Interviewer: The binder covers a mostly helical surface on an HTH marR-type domain-containing protein from Comamonadaceae.

The target is: MPNPDSTVRQLAALEQCLQISASHARIQRVLDEELGTYHGLSYSDFILLTRLLRADNQRLQVSALVPTMGVQASAVVRQLLPLEKTGWLQRDTQPAADGKRYVRLRPAGMGRLNEATQTVQQACAALV

The starting nanobody, numbered sequentially along its chain, is: EVQLVESGGGLVQAGGSLRLSCVASGIEIKKKYMAWYRQPPGNERDWVATIRSDKTPLADSVKGRFTVSRDNAKNTLYLQMNSLEPEDTATYYCWDRKARIWGQGTLVTVSS

Computed backbone of the complex, before any changes:
């Protein structure tokens, strides 16, 4: 028979996963709406741009965004292409000296992200 | 295939008005969050306005002068621009956030 204590811990762990999942869904929905409304951004756009802002020299290998976004590399590129047209970020057209392709957050992008961050901070304060 | 086509740009005197159109094909714009951006010559694209079902937020620089609306029957988004100033000179783009598609843009030039 299963150990009763391990069964209780497994049930508690499941309950915690369900609560975290529900909280994440609500937070993502609220932030996506606020970002869309006032900045024309999605939640995933905001996460990508924030990862760039926090990187050394606001510059990352395109592949380094894969774990952050939780998607395949081709999906990361598809997310970057429309953002590139804003002038907020810039992808390398040629591999760098190390043979890797990089993306960089530009000064205008940092400014727009700071404005979007203020919106997110206010929305988060209302959620917690 | 999803396309957004802007039109209605042109040369206008300061204080004048223009109405821009963005015709969508391949998607319905009903109930979608759509946006207008503008790109001044040599600069980045800046958010101008969003349209959603219950709100039409505007950038501070255009509040009181610009209005956004849509005609679902024509699948068209509009930007009404009044009291135009030379600093409104830009290429104007519509943006579908969900489809992640820009239009090709329409140029507005405001002469002093």
């Amino acid at each position: 028979m299963p150990n009763p204590d391990s069964t209780v811990r497994q049930l508690a762990a499941l309950e915690q996963c369900l609560q975290i999942s529900a909280s994440h869904a609500r937070i993502q929905r609220v932030l996506d709406e606020e970002l869309g409304t006032y900045h024309g951004l999605s939640y995933s756009d905001f996460i990508l741009l924030t990862r760039l802002l926090r990187a050394d020299n606001q510059r990352l290998q395109v592949s380094a965004l894969v774990p952050t976004m939780g998607v395949q590399a081709s999906a990361v590129v598809r997310q970057l292409l429309p953002l590139e047209k804003t002038g907020w970020l810039q992808r390398d057209t040629q591999p760098a000296a190390d043979g890797k392709r990089y993306v960089r957050l530009r000064p205008a992008g940092m400014g727009r992200l700071n404005e979007a961050t203020q919106t997110v901070q206010q929305a988060c304060a209302a959620l917690v | 295939e999803v396309q957004l086509v802007e039109s209605g740009g042109g040369l206008v005197q300061a204080g004048g008005s223009l109405r821009l159109s963005c015709v969508a094909s391949g998607i319905e714009i009903k109930k979608k969050y759509m946006a207008w951006y503008r790109q001044p010559p040599g600069n980045e694209r800046d958010w101008v306005a969003t349209i959603r079902s219950d709100k039409t937020p505007l950038a501070d620089s255009v509040k009181g002068r610009f209005t956004v609306s849509r005609d679902n029957a024509k699948n068209t988004l509009y930007l009404q621009m009044n009291s135009l100033e030379p600093e409104d000179t830009a290429t104007y783009y519509c943006w579908d956030r969900k489809a992640r598609i820009w239009g090709q843009g329409t140029l507005v030039t405001v002469s002093s």

What does that surface offer?

Designer: An acidic patch around D32 and E33, a loop from G40 to S42, and a second stretch from Q79 to W88. All structures and outcomes here are computed, so experiments might disagree. Each variant is compared with its parent, the best design so far.

Interviewer: Binder R97 pairs with target D32 and touches G36, G40 and L41. Is the R97L variant a weaker or stronger partner?

Designer: Neither, by prediction. Leucine rests against target G40, L41 and S42, which may offset losing both the salt bridge and binder Y33's hydrogen bond to target E33. The parent stays.

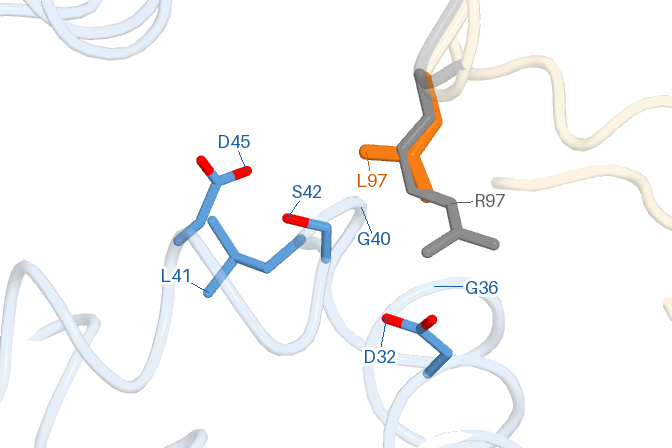
R97L near target D32, G40 and L41, with the old side chain gray, the new one orange and target residues blue. In every panel, a dashed line is a polar contact in that particular model; the text counts only contacts that most of the models share.

Interviewer: Binder T50 hydrogen-bonds to the backbone of target T37. How does binding shift, if at all, with T50P?

Designer: Predicted binding shifts sharply downward, and no reliable complex emerges. Proline lacks the hydroxyl and may distort the strand.

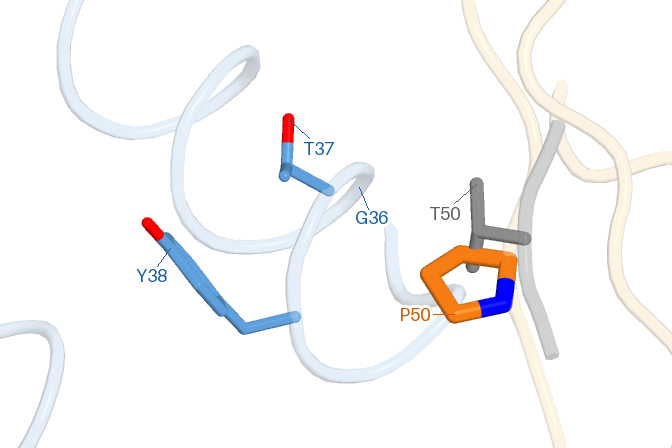
T50P beside target G36, T37 and Y38.

Interviewer: Binder Y33 bonds to target E33, K55 grazes target Y38, and P57 lies against target T37 and Y38. True or false: Y33R, K55R and P57G together cost binding.

Designer: True, a large loss is predicted. The binder's placement becomes uncertain, and no single substitution can be blamed.

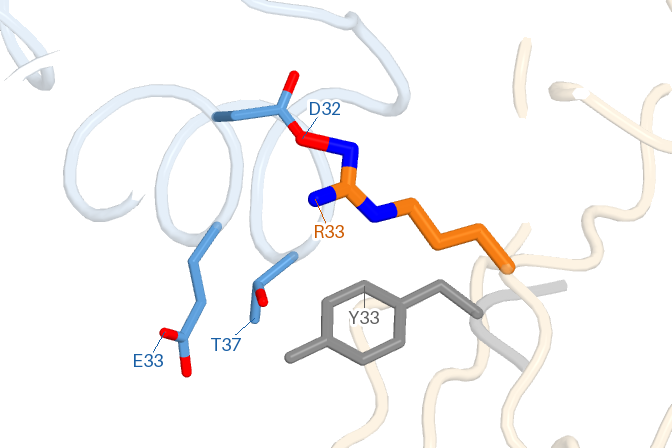
Y33R near target D32, E33 and T37.

Interviewer: How do Y33F, P57T and R97Y alter the interaction? The old residues meet target E33, T37 and D32, respectively, among others.

Designer: The modelled interaction is greatly diminished, with no trustworthy arrangement. Removing a hydroxyl and a positive charge together may leave the acidic patch short of partners.

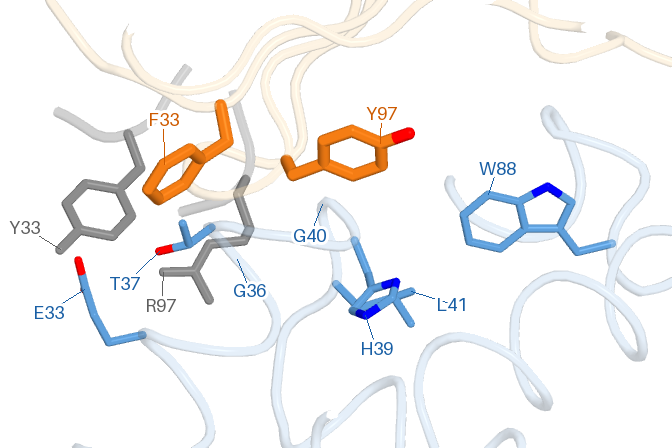
R97Y and Y33F with target E33, G40 and L41.

Interviewer: Binder T50 and R52 hydrogen-bond to target T37, while K55 skims target Y38. Weaker or stronger with T50I, R52S and K55L?

Designer: Much weaker, the prediction suggests, and the docking is unclear. Disturbing both bonds to target T37 is one possible cause.

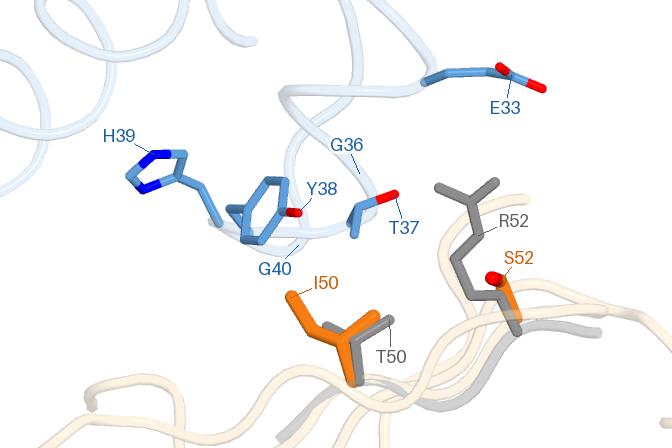
T50I and R52S laid onto the parent's pose, near target E33, T37 and Y38.

Interviewer: Binder K55 and P57 sit by target Y38, and R97 bridges to target D32. Which way, if any, do K55R, P57G and R97L move binding?

Designer: Far upward in the prediction, making this the parent. Binder R55 forms salt bridges with target E33 and E34, G57 brushes target T37, and L97 covers target G40 and L41. Glycine may let CDR2 settle so that arginine reaches the acids, but the credit belongs to the combination.

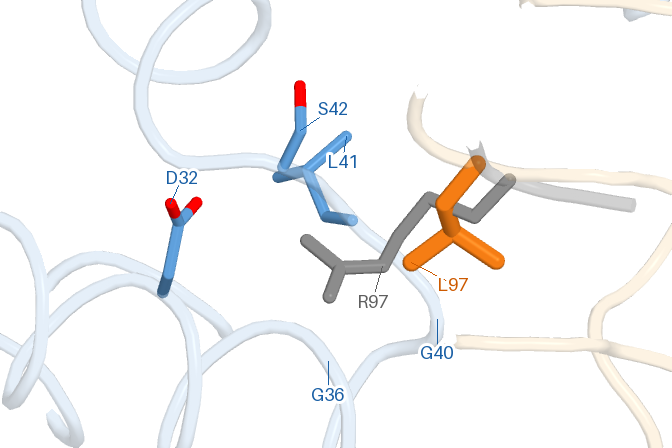
R97L beside target G40, L41 and S42.

Interviewer: Binder Y33 now lies on target D32 and E33, K98 pairs with that D32, and S53 has no lasting contact. True or false: Y33R, S53G and K98P cost binding.

Designer: True, computed binding falls steeply. Binder R33 pairs with target D32, while G53 and P98 engage nothing steadily. The new bridge probably cannot replace both ring and lysine.

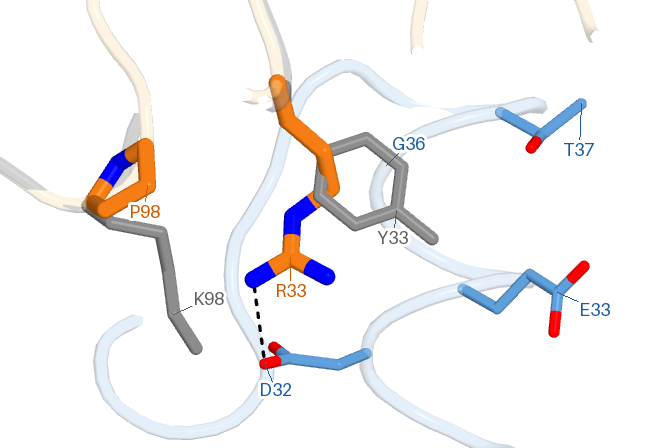
Y33R and K98P near target D32 and E33.

Interviewer: Binder T56 only brushes target T37. What does T56I do to the interaction?

Designer: It leaves the predicted interaction about the same and is not kept. Isoleucine is equally peripheral, so it likely buries little extra surface.

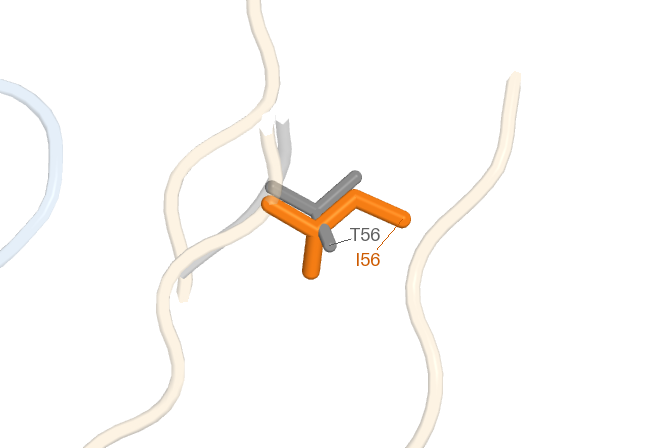
T56I, with no target residue close enough to draw.

Interviewer: Binder W95 rests on target P82, while K98 and R100 pair with target D32 and D45. Is the W95Q, K98R, R100T variant weaker or stronger?

Designer: Far weaker, as modelled, with no dependable pose. Giving up an aromatic contact and a salt bridge together may unseat CDR3.

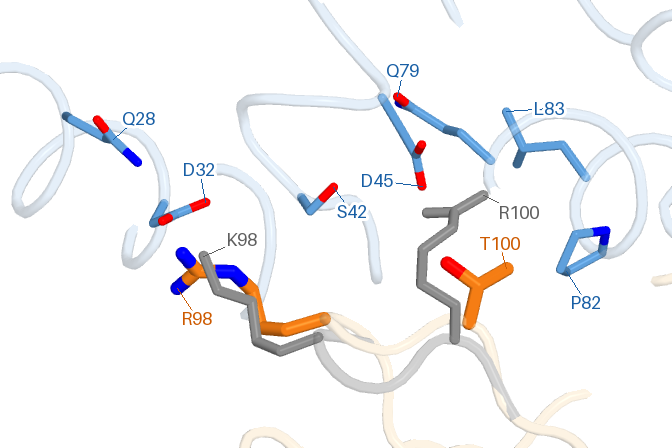
R100T and K98R laid onto the parent's pose, near target D32, D45 and Q79.

Interviewer: Binder K30, in CDR1, makes no steady contact. Does K30E shift binding?

Designer: Predicted binding shifts upward, and this becomes the parent. Glutamate also stays clear of the target, but binder Y33 gains a hydrogen bond and R52 a salt bridge to target E33, and binder R55 bonds to target T37. The effect looks indirect, and the contacts don't reveal its route.

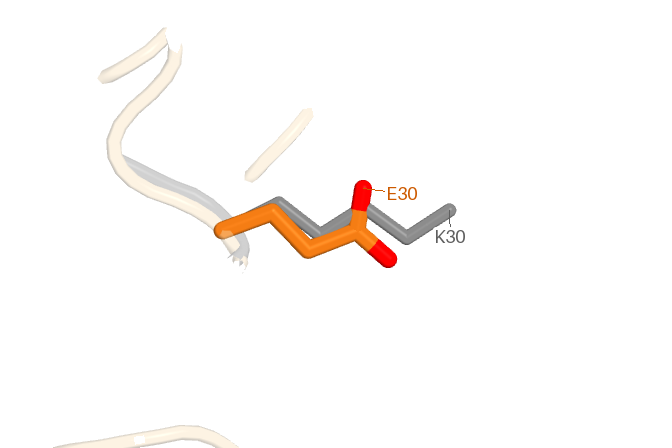
K30E, with no target residue within drawing range.

Interviewer: Binder E28 has no regular partner, Y33 holds target D32 and E33, and L58 grazes target T37. True or false: E28T, Y33R and L58Y cost binding.

Designer: True, the expected loss is large. Binder R33 bridges to target D32, while T28 and Y58 make no stable contact. Losing tyrosine's hold on target E33 may contribute.

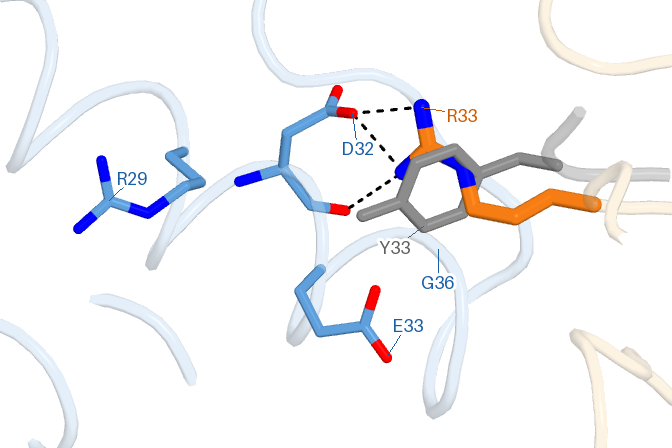
Y33R among target R29, D32, E33 and G36.

Interviewer: Binder G57 scarcely reaches target T37. How does G57E alter the interaction?

Designer: It is greatly diminished in the model. Glutamate lies against target T37 and Y38, but binder Y33 and W47 lose contacts. Added bulk or negative charge may push the binder out of position.

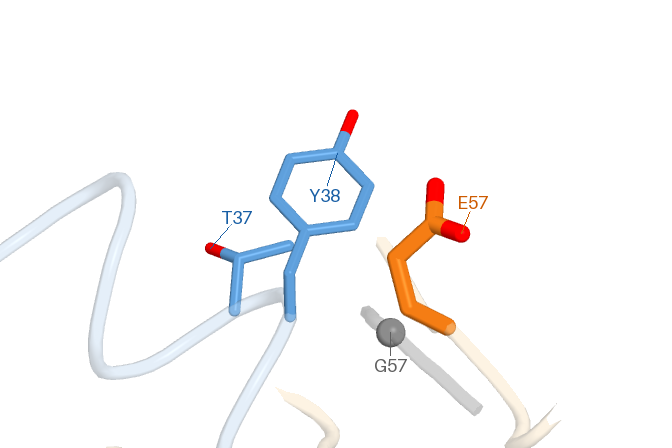
G57E beside target T37 and Y38.

Interviewer: Binder K32 lacks a steady contact, Y33 sits on the acidic patch, and T56 skims target T37. Weaker or stronger with K32Y, Y33R and T56I?

Designer: Much weaker by prediction, with no convincing complex to inspect. T56I alone is neutral on the earlier parent, so suspicion falls on the CDR1 pair.

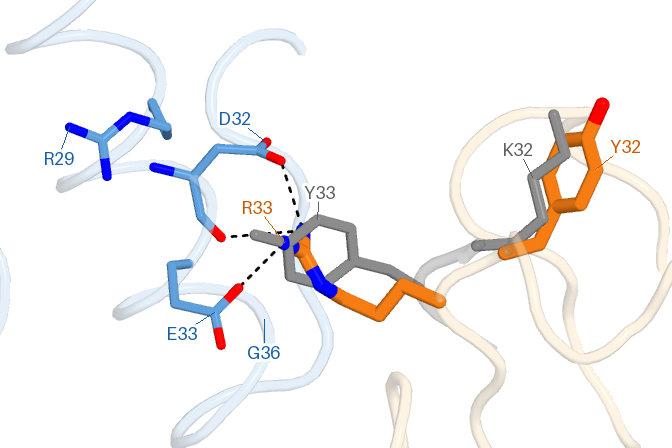
Y33R and K32Y near target R29, D32 and E33.

Interviewer: How does binding shift, if at all, with Y33R alone, replacing the ring on target D32 and E33?

Designer: Computed binding shifts far downward. Arginine gains a salt bridge to target D32 but abandons E33, and binder R55, L97 and K98 each lose a contact. Tyrosine's fit seems to matter more than complementary charge.

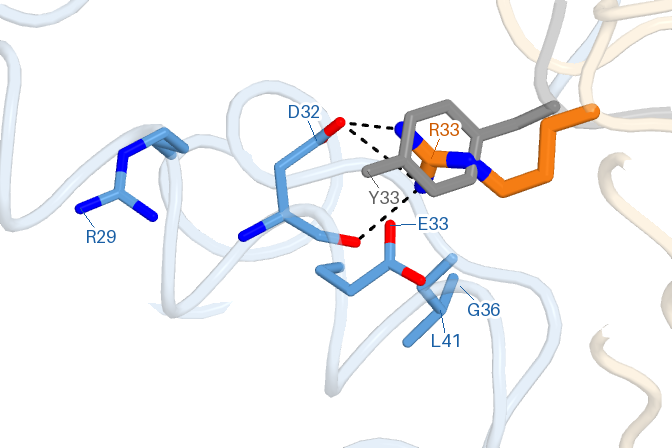
Y33R with target D32, E33, G36 and L41.

Interviewer: Binder L97 covers target G40 and L41. True or false: L97D costs binding.

Designer: True, heavily so in the prediction. Aspartate lands near target D45, likely trading nonpolar packing for repulsion, and binder Y33 loses its bonds to target E33.

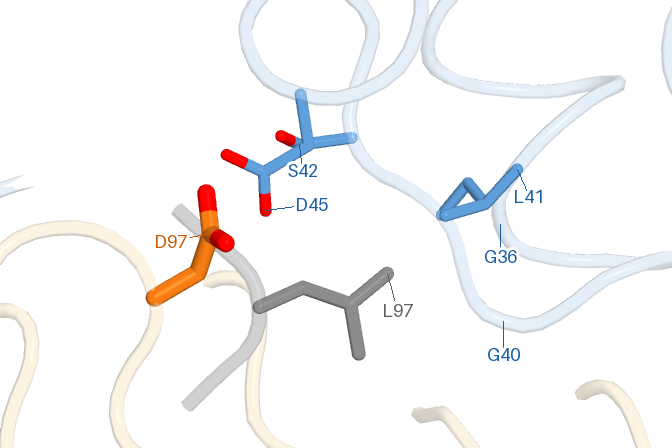
L97D near target G40, L41 and D45.

Interviewer: Binder S53 has no consistent target contact. What is the effect of S53G?

Designer: The modelled interaction is essentially unaltered, so the parent stays. Binder R100 rearranges its contacts, but glycine remains off the interface, probably explaining the tolerance.

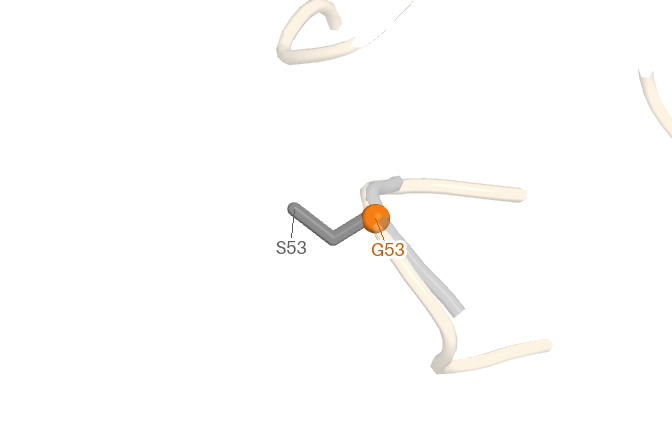
S53G, with no target residue near enough to show.

Interviewer: Binder T56 and L58 graze target T37, and L97 lies on the target loop. Is the T56Y, L58Y, L97M variant weaker or stronger?

Designer: Weaker, the model suggests. Methionine spreads over target G36 and the loop, and the new tyrosines add little. Binder Y33 and R52 each lose a bond to target E33, which may outweigh the extra packing.

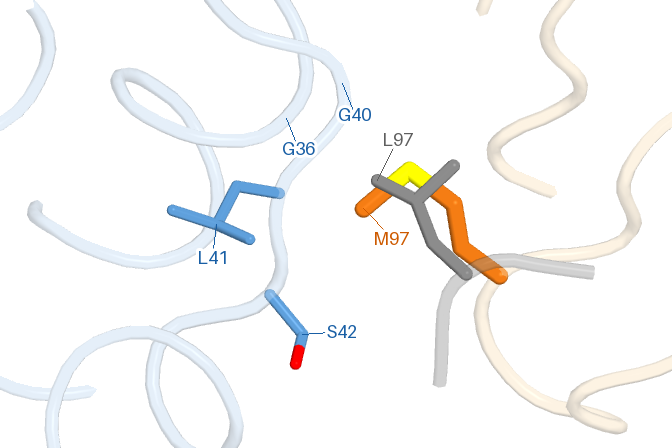
L97M against target G36, G40, L41 and S42.

Interviewer: Binder Y33 lies across target D32 and E33 and hydrogen-bonds to the latter. Does binding shift with Y33N?

Designer: Sharply downward, as predicted. Asparagine hardly reaches target D32, and binder K98 loses its salt bridge there. A small polar group apparently cannot stand in for the ring.

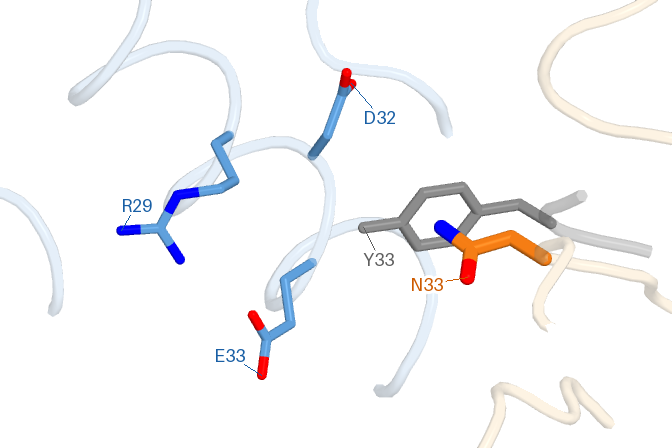
Y33N near target R29, D32 and E33.

Interviewer: Which design comes out best overall?

Designer: The one carrying K30E, K55R, P57G and R97L, which has a confidently modelled interface and is predicted to bind far better than the start.

Its sequence is: EVQLVESGGGLVQAGGSLRLSCVASGIEIEKKYMAWYRQPPGNERDWVATIRSDRTGLADSVKGRFTVSRDNAKNTLYLQMNSLEPEDTATYYCWDLKARIWGQGTLVTVSS

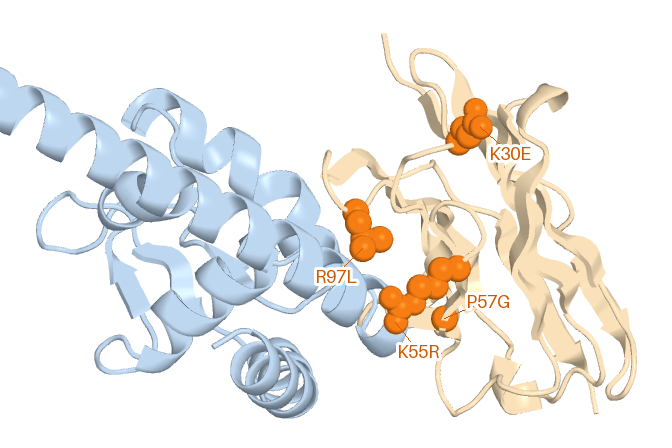
The final complex, with the target pale blue, the binder pale orange and side chains that differ from the start as orange spheres.

Interviewer: What does this target want from a binder?

Designer: The predictions favor positive side chains at binder 52, 55 and 98 around the target's D32 to E34 patch, with tyrosine at binder 33. Binder R100 meets target D45, and leucine at binder 97 suits the target loop, though alone it only matches arginine. Threonine at binder 50, glycine at 57 in this combination, and glutamate at the outlying 30 are also favored.

Binder W95 and framework residues Y37, E44, R45, W47 and W102 supply much of the remaining contact, though none is varied alone. The predictions argue against arginine or asparagine at binder 33, proline at 50, and acidic side chains at 57 or 97.